Designing a minibinder for the Funneliformis protein 9430_t:CDS:1

The binder covers a largely helical surface in the N-terminal part of 9430_t:CDS:1, where aromatic, aliphatic and methionine side chains lie among polar and charged ones. All structures and outcomes here are computed, and none has been measured.

Target: MNKLELHFSNIRRLSTGMAKSMLRNMNSEDVRVYTTIAGISCGSLIGVWKMIRQAEEQVDKRINNTIEQVDRRINNTIDQVDKRIDNTIDQVDKRIDKAEERVNKRIDQAEERLKERIDNVKDDVNKRMDDVNKVGYVT

Starting binder: SKKKLIAQAMIVSVGLNLDMVEEELLPLLPEEVRERYEESGEDFFDFAFEWYNSPEGKEYAKNYPEFKKLFKQVKIFLKVLVKVFRKAMKILKE

Predicted complex (target, then binder):
């Protein structure tokens, strides 16, 4: 079986299904990671396409040598895309961790302020109830 | 995991690049072939390479060398996309 006889319908259906599932199920932070990785992956593949478009076609022996050279460049490009993805993920993870720390700190501060307001309201209500009880027993 | 999110993004990127090459190649097909593709319901690349390898497609490529060159370039790029797809699928199976 020729390797170029792969069923691209299967590849597209999986790609479309993953895109739809991710859009439906991802939170905003996962969307940023996904968009960054997809952008890097797409940009690298477009670069490979442009390199292939510039390659000269030669008849006979040169065609075989060119195909082998392009195959090696393709493998190297795949490895470079992997490295860029790994580096980008590390950077995004650090940014997400810092953002979570900031949000958690703001939530903790808001909870402390709200607790103080609740305690102040409880004290004020208790004082008003004490005043009402003194007045309410005077018929 | 984060690795599986990367693999999913790689697969989506392969699909986007298939769309890009299809948009570039589709208007260059003969009009009657393009109409047959649109009625077929098949994936563009599955249809296009079946046509290109047919006697009709081989005759067309003999008469249009720049088109023959483009199809060879597309074939090479599709090999890249398939390798990226397979690498991403391997990560998803881990």
């Amino acid at each position: 079986m020729n390797k170029l006889e792969l069923h691209f319908s299967n590849i597209r259906r999986l790609s479309t299904g993953m895109a739809k599932s991710m859009l439906r199920n991802m939170n905003s932070e996962d969307v940023r990671v996904y968009t960054t990785i997809a952008g890097i992956s797409c940009g690298s593949l477009i670069g490979v396409w442009k390199m292939i478009r510039q390659a000269e076609e030669q008849v006979d022996k040169r065609i075989n040598n060119t195909i082998e050279q392009v195959d090696r460049r393709i493998n190297n490009t795949i490895d470079q895309v992997d490295k860029r993805i790994d580096n980008t993920i590390d950077q995004v993870d650090k940014r997400i961790d810092k953002a979570e720390e900031r949000v958690n700190k703001r939530i903790d501060q808001a909870e402390e302020r709200l607790k103080e307001r609740i305690d102040n309201v409880k004290d004020d209500v208790n004082k008003r109830m004490d005043d009402v009880n003194k007045v309410g027993y005077v018929t | 995991s984060k690795k599986k999110l990367i693999a999913q993004a790689m697969i989506v990127s392969v699909g986007l690049n298939l769309d890009m090459v299809e948009e570039e190649l589709l208007p260059l097909l003969p009009e009657e072939v393009r109409e047959r593709y649109e009625e077929s319901g098949e994936d563009f690349f599955d249809f296009a390479f079946e046509w290109y390898n047919s006697p009709e497609g081989k005759e067309y490529a003999k008469n249009y060398p720049e088109f023959k060159k483009l199809f060879k370039q597309v074939k090479i790029f599709l090999k890249v996309l398939v390798k990226v797809f397979r690498k991403a699928m391997k990560i998803l199976k881990e």

The 94-residue binder makes contact mainly through helices 1 and 5, helped by helix 3 and the loop before it. Mutations are always in the binder. Each design is compared with its parent, the best design so far.

Would one expect D19S+K87S to bind less well than the parent? Prediction: no, comparably. D19 in helix 1 gives up its salt bridge to target R12, and K87 in helix 5 loses those to target D79 and D82. These charge pairs seem dispensable, perhaps because water competes for them. The parent stays.

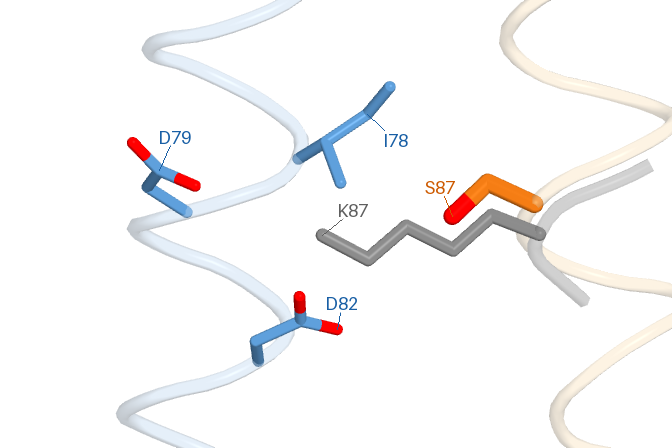
K87S near target I78, D79 and D82, with the old side chain gray, the new one orange and target residues blue. These views use one predicted model apiece and draw its polar contacts as dashes; some don't hold up in repeat predictions, and the text doesn't count them.

Is M10Y+S13L a better, worse or equivalent binder? Prediction: worse. In helix 1, Y10 reaches target S41 and I85, improving on methionine's marginal contacts. L13 still meets target S41 and C42 but lacks serine's hydrogen bond to the target A38 backbone. Binder A9 also loses target A38, suggesting that the added bulk crowds the helix. Neither mutation is kept.

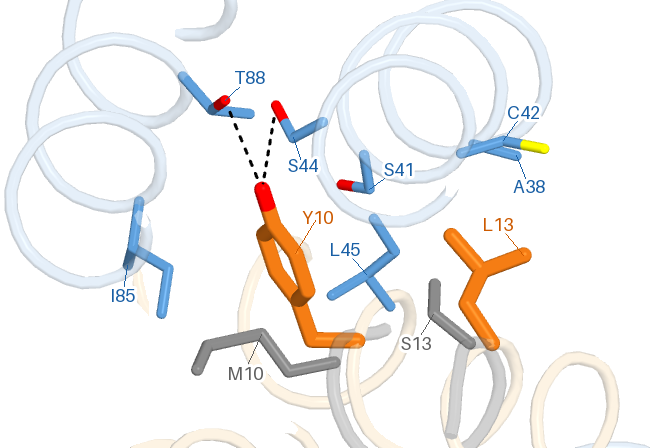
S13L and M10Y beside target A38, S41, C42 and I85.

Does K72E+F77V disrupt association with the target? Prediction: yes, severely. In helix 5, F77 lies against target L45, V48, W49 and I52, whereas valine reaches only W49. K72E also removes a salt bridge to target E57. Underfilling the hydrophobic patch is a plausible cause, though the two effects are not separated. The parent stays.

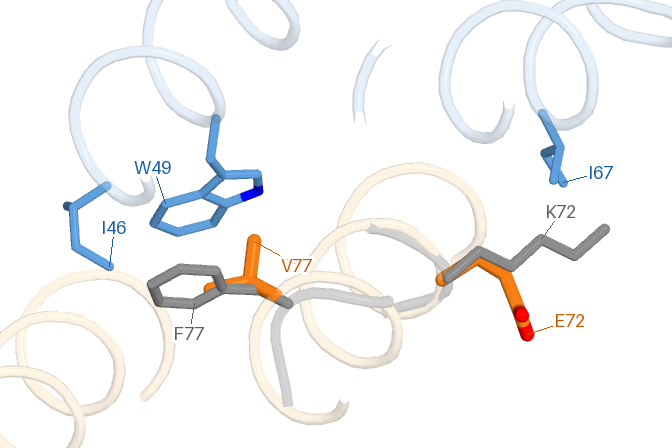
F77V and K72E with target I46, W49 and I67, the old binder overlaid on the new pose.

What is E22D+V80I likely to do to binding? Prediction: little. The shorter acid in helix 1 preserves the salt bridge to target R12. In helix 5, V80 rests on target V48 and I74, while isoleucine only grazes L45, V48 and I52, so its extra carbon brings no evident benefit. The pair is dropped.

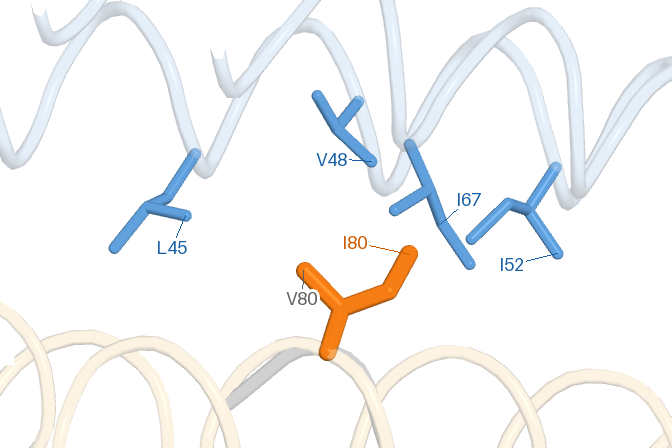
V80I near target L45, V48 and I52, the old binder overlaid on the new pose.

Should Q8N+N17E bind less well than the parent? Prediction: no, about equally. Both sit in helix 1. N8 retains glutamine's contacts with target M18 and M22 and adds a hydrogen bond to Y34, while E17 touches target L45 as asparagine does. A new hydrogen bond may merely replace one with water. The parent stays.

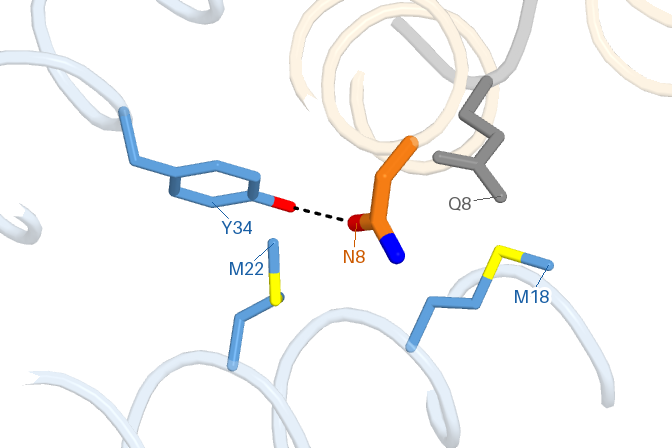
Q8N beside target M18, M22 and Y34.

How does L18Y+Q73L rate: better, worse or equivalent? Prediction: far worse. In the parent, L18 in helix 1 nestles against target F8 and R12. Q73 in helix 5 hydrogen-bonds to target R53 and the I52 backbone, which a leucine side chain cannot do. Tyrosine may also be too bulky, but the variant has no reliable modelled placement to show this. It is discarded.

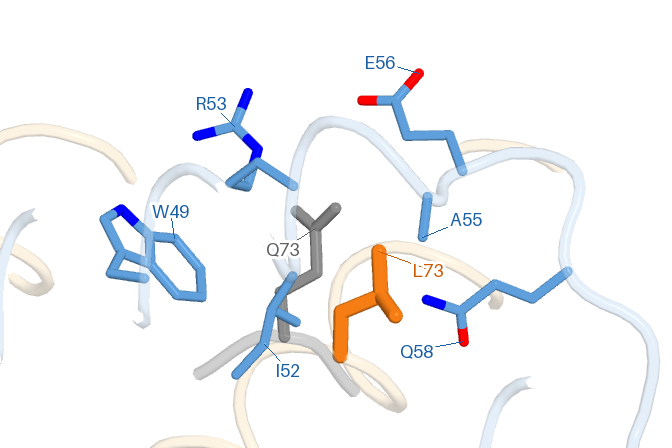
Q73L with target W49, I52 and R53.

Does I6T+V12T disrupt association? Prediction: no, it promotes it. In helix 1, T6 keeps target I37 but lets go of I85 and I89. V12 has nonpolar contacts with target M18, A19 and Y34; the similarly shaped threonine hydrogen-bonds to Y34 and, through a backbone contact, to S15. The hydroxyl may suit this partly polar spot, although neither mutation is tested alone. This becomes the parent.

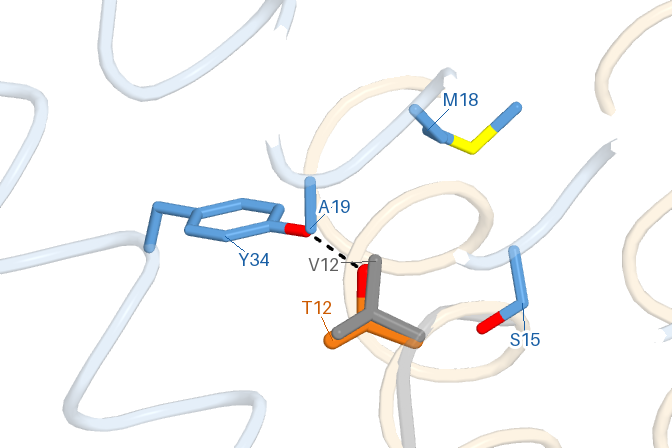
V12T among target S15, M18, A19 and Y34.

What is the likely effect of Q8A+I11L on binding? Prediction: enhancement. Position 8 trades target M18 for Y34 and keeps M22. L11 lies on target S15 and M18 like isoleucine, without the backbone hydrogen bond. Binder L92 now reaches target M18 too. A small side chain at 8 may allow a closer fit, and both new residues favor helices. Both carry forward.

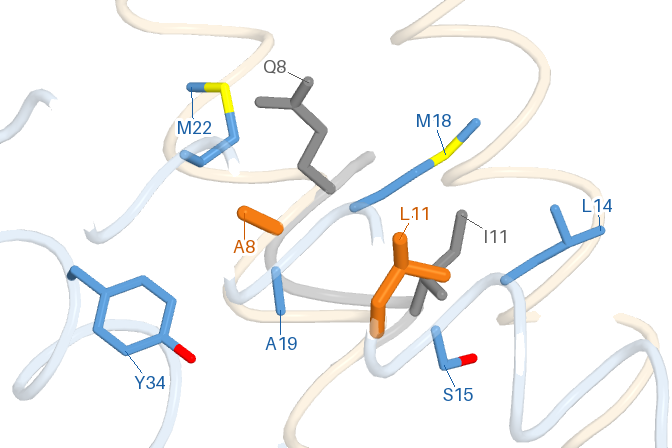
I11L and Q8A facing target S15, M18, M22 and Y34.

Would one anticipate weaker binding from L18D+D43S? Prediction: yes, much weaker. L18D puts a charge where leucine covers target F8, and D43S removes the loop's salt bridge to target R12. Either could undermine this shared site, but the new complex is too uncertain to interpret. The parent stays.

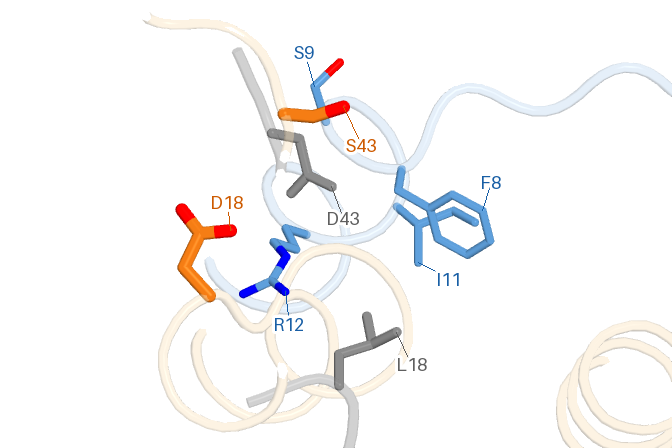
L18D and D43S near target F8, S9 and R12, the variant overlaid on the earlier pose.

Is L18M+F77T better, worse or equivalent as a binder? Prediction: far worse. M18 preserves leucine's contacts with target F8 and R12. The small, polar T77 keeps only target W49, abandoning L45, V48 and I52. As with valine, the missing ring is the likelier explanation. Neither mutation is kept.

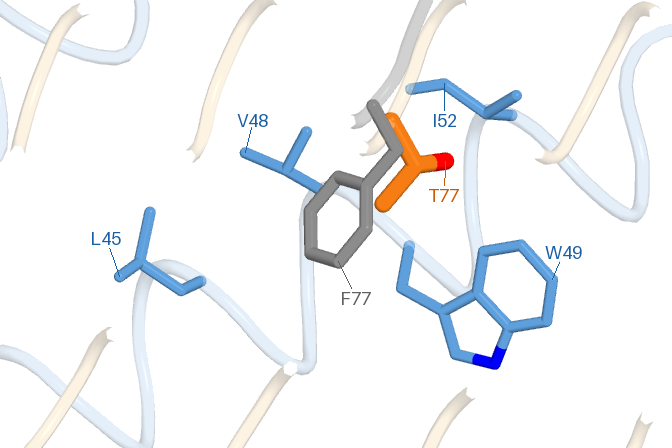
F77T facing target L45, V48, W49 and I52.

Is association disrupted by L5I+G15N? Prediction: no, it is promoted. In helix 1, I5 touches the same target residues as leucine: M26, D30, V33 and Y34. G15 has no lasting contact, whereas asparagine hydrogen-bonds to target T16. Binder K4 and L92 also gain target M22. The new bond and the replacement of a flexible glycine could both help. This pair joins the parent.

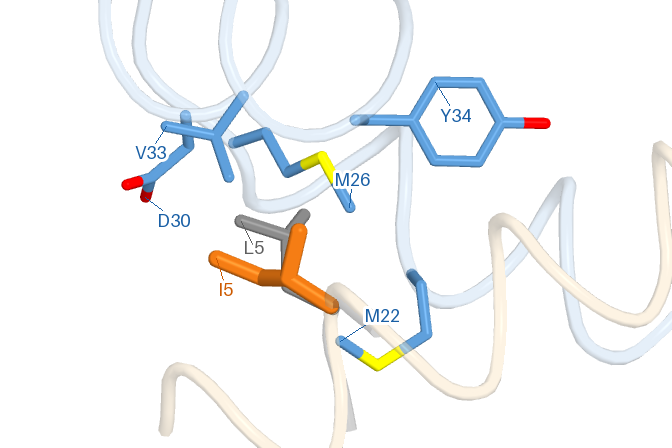
L5I with target M26, D30, V33 and Y34, the old binder overlaid on the new pose.

What is S13A+R86L likely to do to binding? Prediction: essentially nothing. A13 sits on target S41 and C42 as serine does, so small size may matter more here than the hydroxyl. In helix 5, R86 only brushes target L6, and leucine finds no lasting partner. The parent stays.

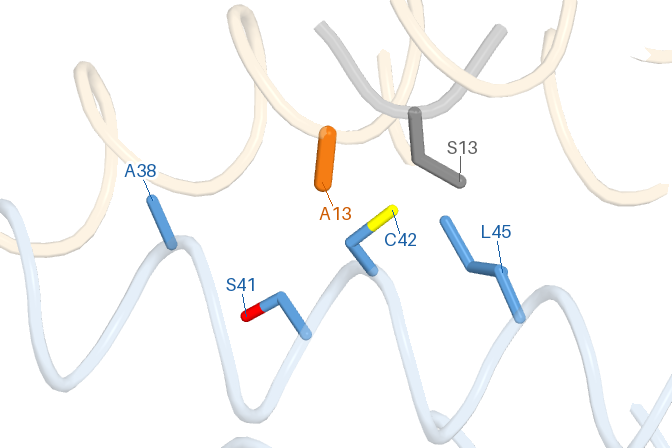
S13A beside target A38, S41 and C42.

Should one expect K2M+V33A to bind less well? Prediction: no, similarly. Near the start of helix 1, M2 exchanges lysine's faint contact with target D30 for packing on target V33. Binder position 33, in helix 2, stays off the interface. Both appear peripheral, and neither is kept.

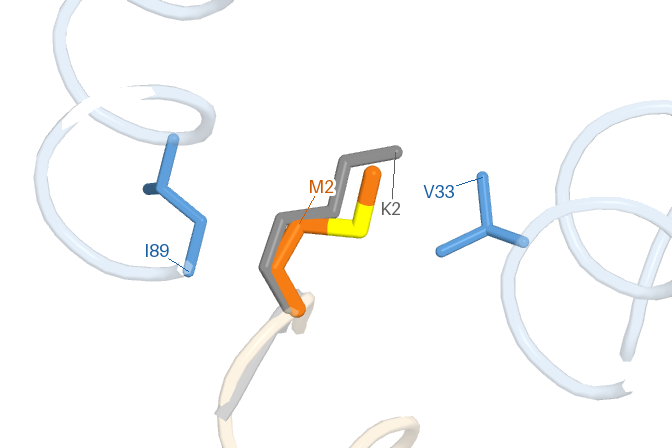
K2M with target V33 and I89, the old binder overlaid on the new pose.

Does V82I+K87R make a better, worse or equivalent binder? Prediction: equivalent. In helix 5, isoleucine meets target F8 just as valine does. K87 has no stable contact in this parent, and arginine only skims target N75. These conservative swaps are left behind.

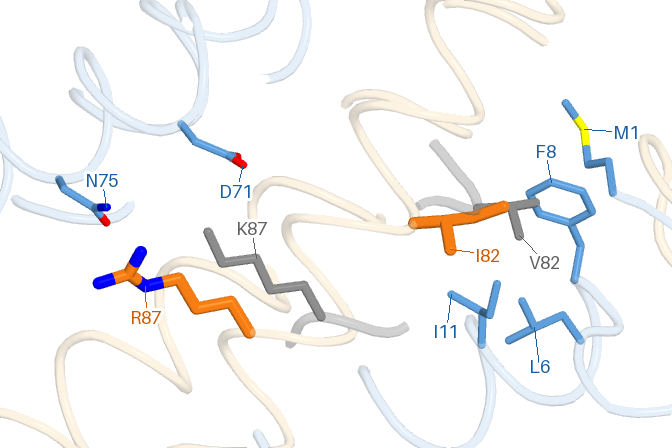
V82I and K87R near target F8, D71 and N75.

Does L11R+V74P disrupt association? Prediction: yes, strongly. R11 still touches target S15 and M18, and P74 still touches target W49, but the binder shifts and the bond from binder N15 to target T16 is lost. Proline may distort helix 5, and arginine brings charge beside a methionine. The parent stays.

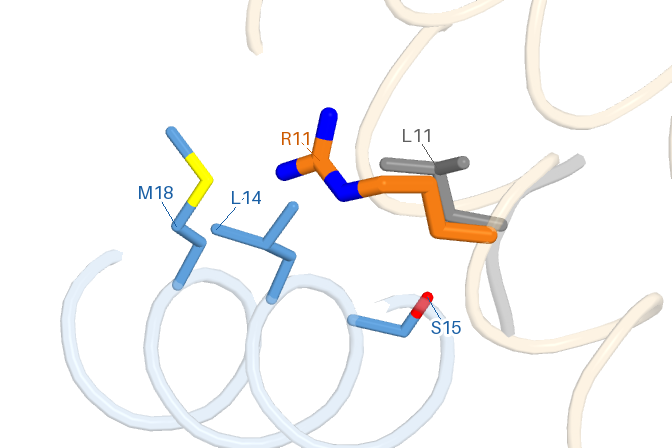
L11R beside target L14, S15 and M18, the old binder overlaid on the new pose.

How is F77I+L81M likely to affect binding? Prediction: it greatly diminishes it. I77 holds target L45 and W49 but loses V48 and I52, and position 81 in helix 5 loosens its hold on target L45. The binder moves, pulling its S13 off target S41 and C42. Hydrophobicity alone seems unable to replace the ring's shape. The pair is dropped.

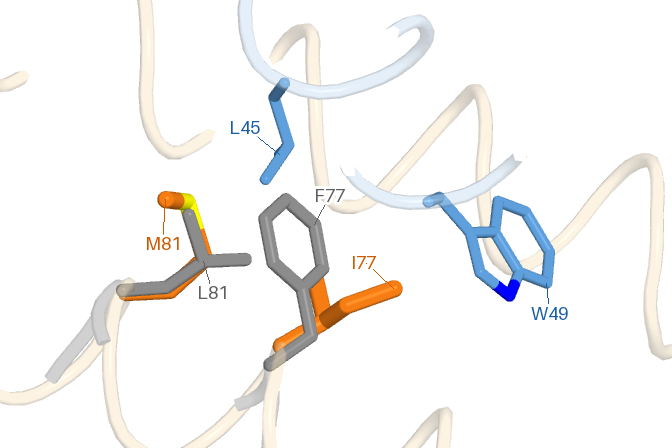
F77I and L81M with target L45 and W49, the old binder overlaid on the new pose.

Would I5V+L78Q be expected to bind less well than the parent? Prediction: yes. The shorter V5 loses target M26 and V33. In helix 5, Q78 keeps leucine's contact with target F8 and hydrogen-bonds to the target L6 backbone, but binder V82 loses F8. Thinner nonpolar coverage may outweigh the new bond. The parent stays.

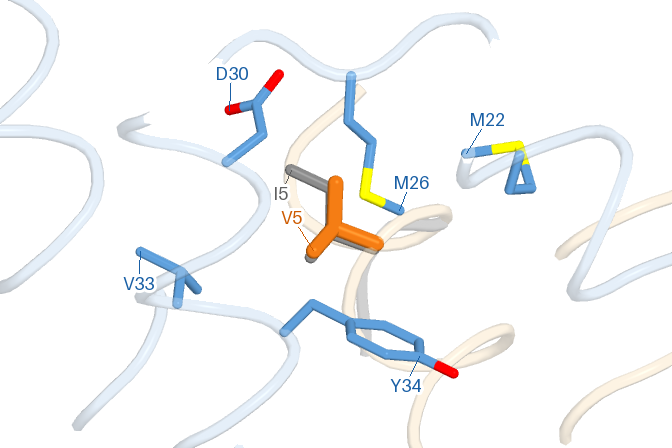
I5V near target M26, D30, V33 and Y34, the old binder overlaid on the new pose.

The best design carries L5I+I6T+Q8A+I11L+T12 and N15, the last two from V12T and G15N, so every retained mutation lies in helix 1. It is predicted to bind far better than the start, with a confidently modelled interface.

Final binder: SKKKITAAAMLTSVNLNLDMVEEELLPLLPEEVRERYEESGEDFFDFAFEWYNSPEGKEYAKNYPEFKKLFKQVKIFLKVLVKVFRKAMKILKE

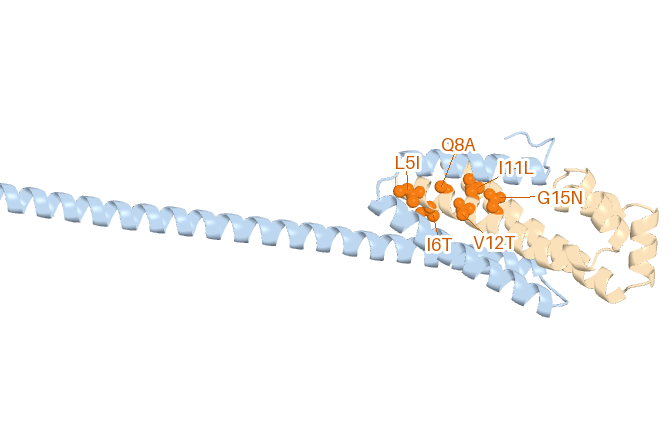
The final complex, with the target pale blue, the binder pale orange and side chains that differ from the start as orange spheres.

The predictions favor a large aromatic at binder position 77, spanning target L45, V48, W49 and I52, flanked by hydrogen-bonding Q73 and nonpolar L81. Around target F8 and R12, they favor keeping binder L18, L78 and acidic D43. Along helix 1, they favor isoleucine at 5, leucine at 11, compact residues at 6, 8 and 13, and polar T12 and N15 to hydrogen-bond with target Y34 and T16. Because mutations come in pairs, these individual preferences remain inferences.

The predictions argue against smaller branched residues at 77, added bulk at 10 and 13 together, and arginine at 11 combined with proline at 74. The starting salt bridges from binder positions 19 and 87 appear optional.